# A minibinder against the Arf6 tryptophan patch

A tryptophan on a β-strand marks this site on ADP-ribosylation factor 6 (Arf6), a small GTPase involved in membrane traffic. Nearby lie a phenylalanine, a tyrosine and several charged side chains.

Target sequence: MGKMISKIFGGKEMRILMLGLDASGKTTILYKLKLNGHSITTIPTVGFNVETISFKKFRMSVWDVGGQDKIRPLWRHYFTGTQGLIFVVDCADHDRINEARQEFHKIVNDREMVDAIILVFANKQDLPNAIKPHDLQERLGLTRLQNRIWYVQPCCAASGDGLLEGLTWLTSNYKQAMKEASNH

Starting binder, 63 residues: EKDYDIYFKGKKITPLEYINAVEDLVREKLVKSMSPYEEGDDIIAQVNLKDGSVEKYIFKEVQ

Backbone model:
């Protein structure tokens, strides 16, 4: 019974896609989650990053894909097999909230994404002018989604506040994500 | 608007094949870093491995 075969699998795995506009804080979130909260090396940037994150009994493959407008056409190439979407919003950037809304709905309405559970990180809540989670869910149109599982998690990527709570939500809802993905 | 085909070692692959291949490398702890860049109109997803080798996935714009 206690025989371990490395890399097997009774473990729980999730494929997570993390998207958001450029400068929303995605890469910071990725490395905070990877390092379990700390040891930031000041980080880059835009890119195509994927990391394996262990949280509770889950092994999560998190794909961080750049959010610059010329990169966004690549996003759909990462949709297949995605079980959870993390959409990161800079809540202090009021000028770009409508742009974020437009991109968000392009993602969640794609047929490859209809079964993904949706976590929105409402980032930069440490700033006093940040759009609050309740207002963000209205401004992103989350309340108009039908038959979707979503949650808005306030966070501050720079400090790490709120990030583990978001992961907790993802892991608590993974059973629904797995059932929807297996329907084909 | 813009769409891309994905190539590895000159052969067209599907998005799922690309994702699975990179995830396998990451899961096996073989990846040192990723260095995406542009080359002309192409976008290169370069994966740098710990043994010093690289794997290049080329996103070519479909016209």
């Amino acid at each position: 019974m206690g025989k371990m075969i490395s890399k097997i699998f009774g473990g729980k795995e999730m494929r997570i896609l993390m998207l958001g506009l450029d400068a929303s804080g995605k890469t910071t979130i990725l490395y905070k989650l990877k390092l379990n909260g700390h040891s930031i090396t000041t980080i880059p940037t835009v890119g195509f990053n994927v990391e394996t994150i262990s949280f509770k009994k889950f092994r999560m493959s998190v794909w961080d894909v750049g959010g610059q407008d010329k990169i966004r056409p690549l996003w759909r190439h990462y949709f297949t097999g995605t079980q959870g979407l993390i959409f990161v919003v800079d809540c202090a950037d009021h000028d770009r909230i409508n742009e974020a809304r437009q991109e968000f709905h392009k993602i969640v309405n794609d047929r490859e994404m209809v079964d993904a559970i949706i976590l929105v990180f409402a980032n930069k809540q440490d700033l006093p002018n940040a759009i609050k989670p309740h207002d963000l869910q209205e401004r992103l149109g989350l309340t108009r989604l039908q038959n979707r599982i979503w949650y808005v998690q306030p966070c501050c990527a720079a400090s790490g506040d709120g990030l583990l709570e978001g992961l907790t939500w993802l892991t608590s809802n993974y059973k629904q994500a797995m059932k929807e993905a297996s329907n084909h | 608007e813009k769409d891309y085909d994905i190539y590895f070692k000159g052969k067209k692959i599907t998005p799922l094949e690309y994702i699975n291949a990179v995830e396998d490398l990451v899961r096996e702890k073989l990846v040192k870093s990723m260095s995406p860049y542009e080359e002309g109109d192409d976008i290169i997803a370069q994966v740098n491995l710990k043994d010093g080798s690289v794997e290049k996935y080329i996103f070519k714009e479909v016209q």

Every structure and binding effect here comes from computation, and none is measured. The binder lays helix 1 across the target's Trp63, while its strands meet the region around the target's Phe48 and the helical segment from Lys70 to Tyr78. Each variant is built on, and compared with, the best design so far, called the incumbent.

## The binder's strands and N-terminus

The first variant pairs M34E with F59Y. The binder's Met34, on strand 2, rests against the target's Phe48, Asn49 and Val50, while its Phe59, on strand 4, meets the target's Leu74 and His77. Computed binding goes down, and no reliable pose emerges. Both changes add polarity to packed positions, which may be costly, but their effects cannot be separated.

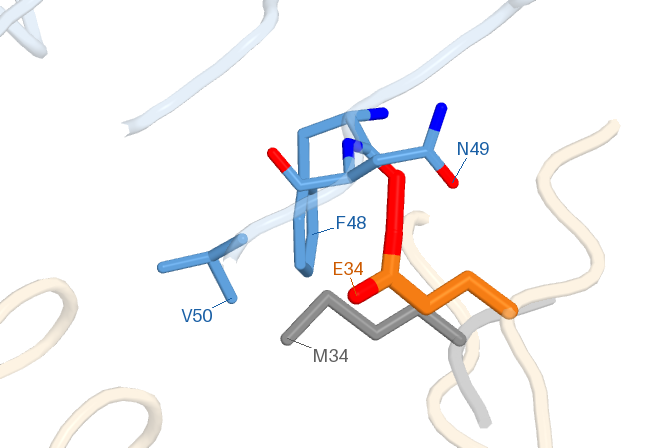
M34E beside the target's Phe48, Asn49 and Val50, with the old side chain gray, the new one orange and target residues blue. In every panel, a dashed line is a polar contact in that particular model; the text counts only contacts that most of the models share.

K2F alters the binder's N-terminal loop, where the lysine leans on the target's Pro73. The modelled interaction gets weaker. Aromatic rings often stack well on proline, but this complex is too uncertain to show whether that happens or what is lost.

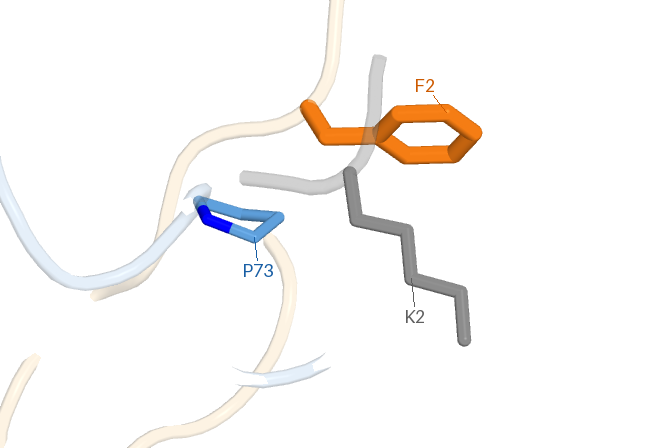
K2F next to the target's Pro73.

## Helix 1 and its flanks

E23V and E28V come together on helix 1. The binder's Glu23 forms a salt bridge with the target's Arg15, lies against Ser61 and Trp63, and hydrogen-bonds to that tryptophan; its Glu28 has no lasting target contact. This variant is far inferior by the score, with no dependable placement. Losing the Glu23 carboxylate is the natural suspect, although two β-branched valines could also unsettle the helix.

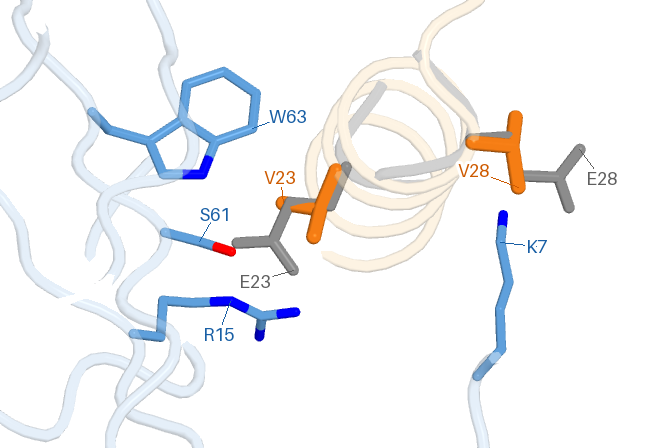
E23V and E28V overlaid on the incumbent's pose, with the target's Lys7, Arg15, Ser61 and Trp63.

One helical turn away, I19M replaces an isoleucine nestled against the target's Arg15, Trp63 and Tyr78. The modelled interaction gets stronger, and this becomes the incumbent. Methionine touches the same residues, so the contacts alone do not explain the gain. Plausibly, a hydrophobic side chain without a β-branch suits the helix and settles more easily against the rings.

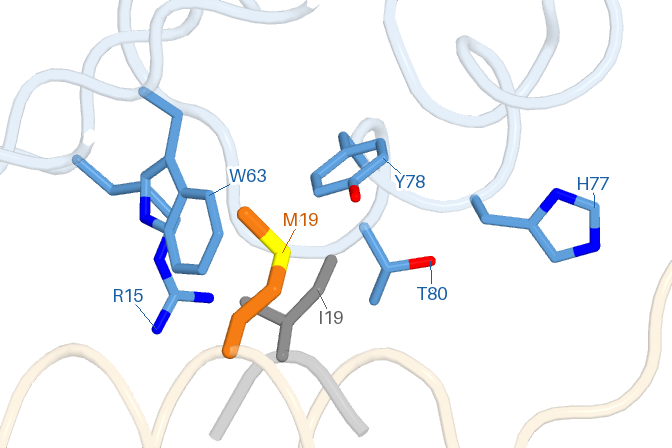
I19M among the target's Arg15, Trp63, His77, Tyr78 and Thr80.

Back on strand 2, M34Q changes the methionine covering the target's Phe48, Asn49 and Val50. Computed binding falls. Glutamine stays on Phe48 and Asn49 but trades packing on Val50 for a hydrogen bond to its backbone, and the binder's Pro15 loses touch with the target's His77. The new bond apparently does not repay the lost nonpolar contact and the cost of stripping water from an amide.

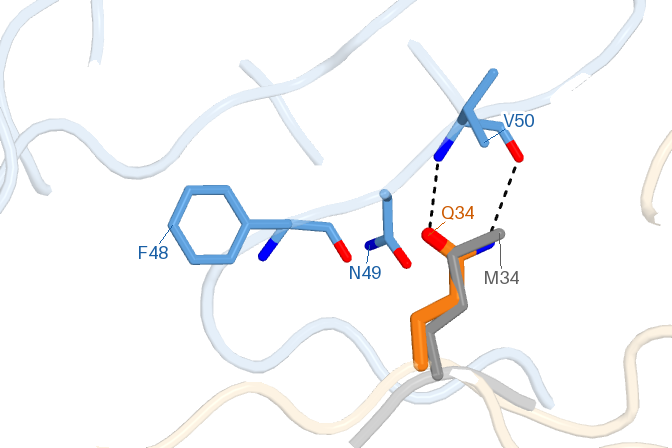
M34Q with the target's Phe48, Asn49 and Val50.

E23N changes only the glutamate that links the target's Arg15 and Trp63. The modelled interaction becomes much weaker, and the binder has no trustworthy pose. Asparagine is polar but shorter and neutral. Together with the valine-containing variant, this suggests that the position needs glutamate's charge, its reach, or both.

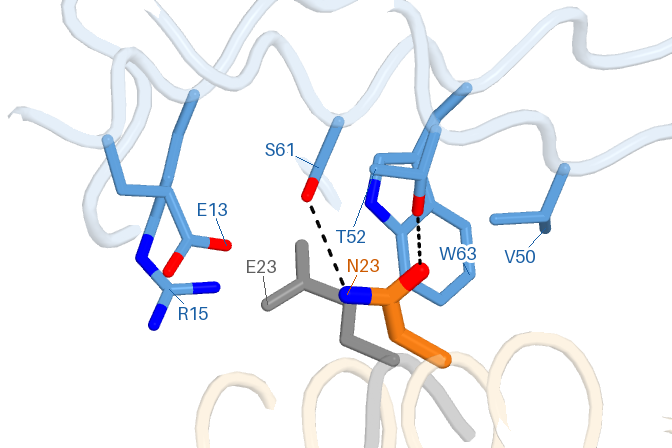
E23N with the target's Glu13, Arg15, Val50, Thr52, Ser61 and Trp63.

D5N removes a charge from strand 1, at an aspartate with no persistent target contact. Computed binding is essentially unchanged, and the incumbent stays. The asparagine also stays clear of the target, which probably explains the indifference. The contact between the binder's Pro15 and the target's His77 disappears here too, so it seems to matter little.

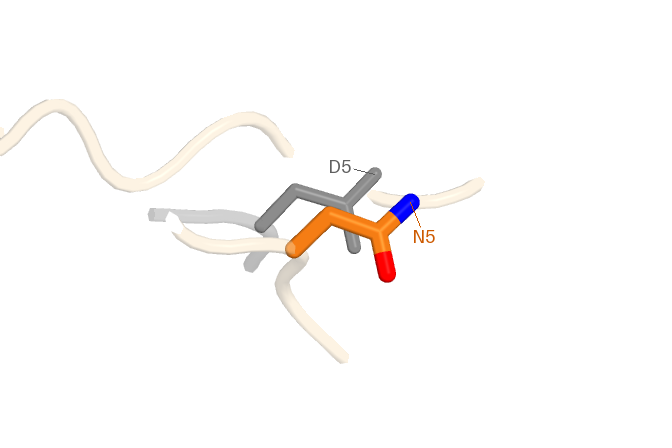
D5N, with no target residue close enough to draw.

E1L and K2R revisit the N-terminus. In the incumbent, Glu1 grazes the target's Pro73, and Lys2 only brushes Pro73 and Arg76. The pair is inferior by the score. The arginine settles against Pro73, while the leucine finds no regular partner. Removing an acid near this basic stretch of the target might hurt, but the contacts give no clear explanation and neither change is isolated.

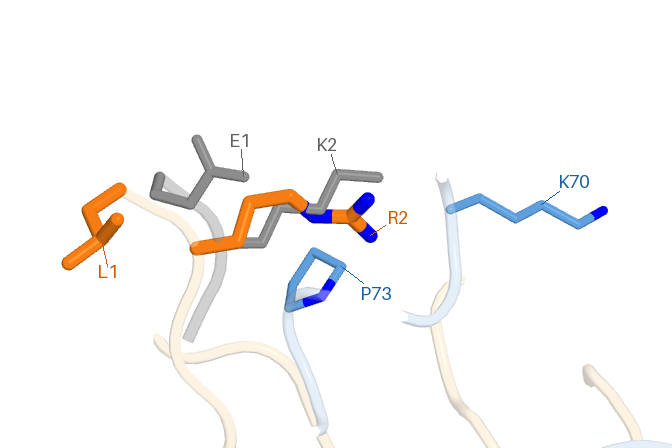
E1L and K2R near the target's Lys70 and Pro73.

## The Phe48 and Trp63 surfaces

S35Q and P36M change neighbours on strand 2. The binder's Ser35 makes no sustained target contact, and its Pro36 sits on the target's Val46 and Gly47. Computed binding goes up sharply, and both changes join I19M in the new incumbent.

Gln35 only skims the target's Val46 and Phe48, whereas Met36 extends across Gly47, Phe48, Ile71 and Leu74. It appears to fill a hydrophobic space between the target's loop and helix that proline cannot span, and removing proline may also help the strand. Met36 is the likelier contributor, though no variant tests it alone.

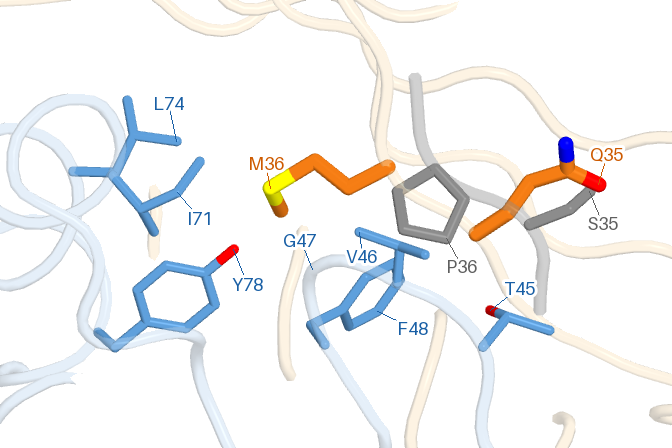
S35Q and P36M with the target's Thr45, Val46, Gly47, Phe48, Ile71, Leu74 and Tyr78.

M19P puts proline in helix 1, where the methionine contacts the target's Arg15, Trp63 and Tyr78. The result is markedly inferior by the score. Proline keeps Arg15 and Trp63 but no longer reaches Tyr78. It also lacks the backbone NH used in helical hydrogen bonding, so distortion probably compounds the lost packing.

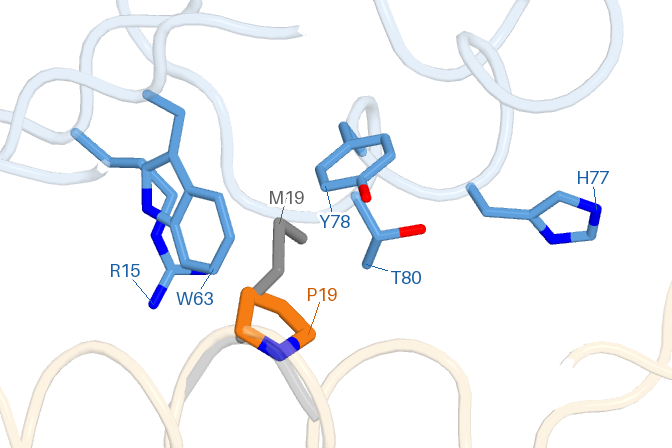
M19P with the target's Arg15, Trp63, His77, Tyr78 and Thr80.

On strand 3, Q46F replaces a glutamine that just grazes the target's Phe48. The modelled interaction weakens. The new ring makes equally little contact, and the binder's Phe59 loses the target's His77. The added bulk may shift the binder's sheet without burying any useful surface.

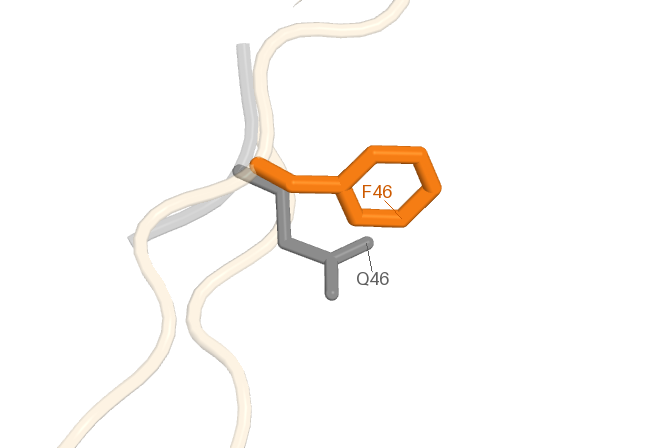
Q46F, with no target residue near enough to be shown.

M19L offers leucine to the target's Arg15, Trp63 and Tyr78, the partners of the methionine. By the score the two are about level, so Met19 is kept. Leucine retains those partners; elsewhere, the binder's Ile6 gains the target's His77 while its Val22 loses the target's Val50. Like methionine, leucine is hydrophobic, favors helices and has no β-branch, which fits the idea that these properties matter more than the sulfur.

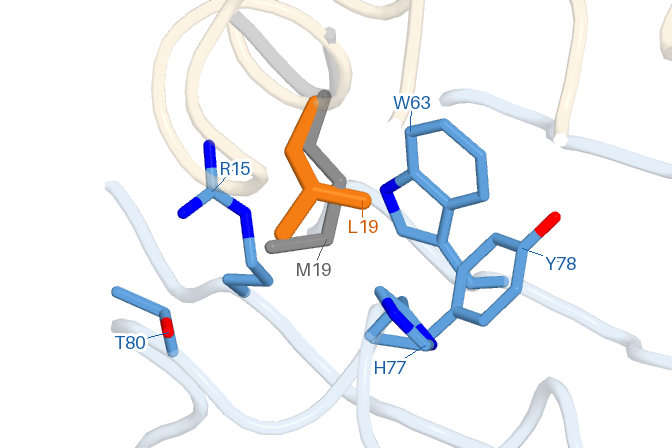
M19L with the target's Arg15, Trp63, His77, Tyr78 and Thr80.

## The charged rim and adjoining patches

E38D shortens the strand 2 glutamate that lies along the target's Lys70 and forms a salt bridge with it. Computed binding hardly moves, and Glu38 stays. Aspartate preserves both interactions, and the binder's Arg27 picks up a hydrogen bond to the target's Ser61. The flexible lysine can presumably accommodate either length of acid.

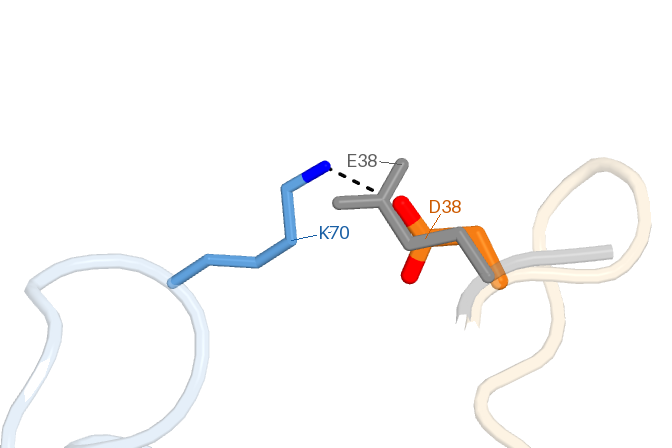
E38D opposite the target's Lys70.

M19E places an acid where the methionine meets the target's Arg15, Trp63 and Tyr78. Computed binding drops steeply, and the pose becomes unreliable. Pairing with the arginine might seem attractive, but the binder's Glu23 already does that, and burying a carboxylate against aromatic rings is probably expensive.

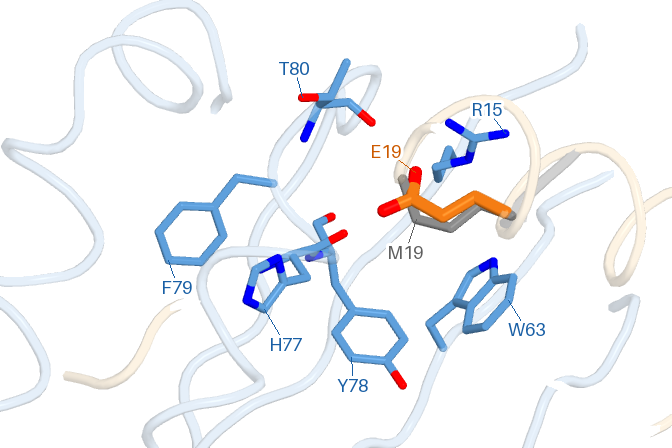
M19E overlaid on the incumbent's pose, with the target's Arg15, Trp63, His77, Tyr78, Phe79 and Thr80.

M34L and V47L introduce two leucines. The binder's Met34 spans the target's Phe48, Asn49 and Val50, and its Val47, on strand 3, has only a glancing contact with Phe48. The modelled interaction is far weaker, with no convincing pose. Branched leucine may fit position 34 poorly, or the larger residue at 47 may crowd the binder's own fold; this variant cannot distinguish the two.

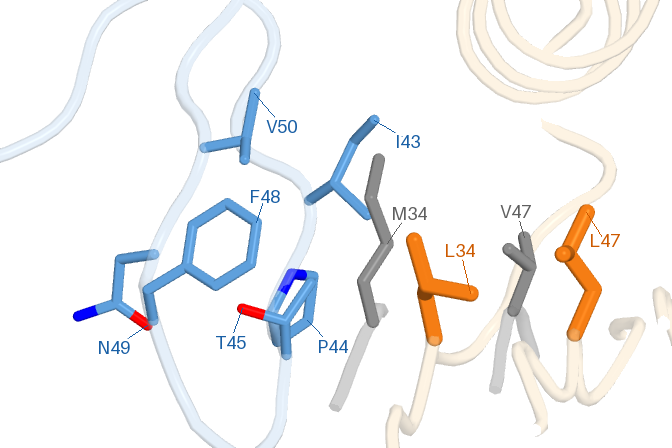
M34L and V47L with the target's Ile43, Pro44, Thr45, Phe48, Asn49 and Val50.

## The assembled interface

The best design overall carries I19M, S35Q and P36M. Its predicted binding is far stronger than that of the starting binder, and its interface is modelled with confidence.

Final sequence: EKDYDIYFKGKKITPLEYMNAVEDLVREKLVKSMQMYEEGDDIIAQVNLKDGSVEKYIFKEVQ

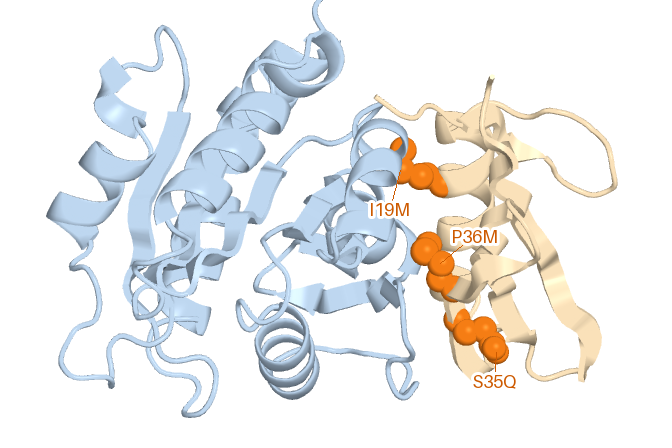
The final complex, with the target pale blue, the binder pale orange and side chains that differ from the start as orange spheres.

## What Arf6 wants from a binder

Over the target's Trp63 and Tyr78, the predictions favor a helix with methionine or leucine at binder position 19. Beside it they favor glutamate at 23, bridging to the target's Arg15 and hydrogen-bonding to Trp63. Position 38 is more forgiving in length, with either acid pairing with the target's Lys70.

On strand 2, they favor methionine at 34, over the target's Phe48 and Val50, and the combination of Gln35 with Met36, whose long nonpolar side chain reaches the target's Ile71 and Leu74. The binder's Tyr18 also lies on the target's Trp63 and Tyr78, and its Tyr4 and Phe59 on Leu74 and His77, though none of these is tested individually.

The predictions argue against proline or glutamate at binder position 19, a short neutral residue at 23, and a polar replacement at 34. They also disfavor phenylalanine at the peripheral positions 2 and 46: hydrophobic bulk seems to pay only where the target offers a surface that fits it.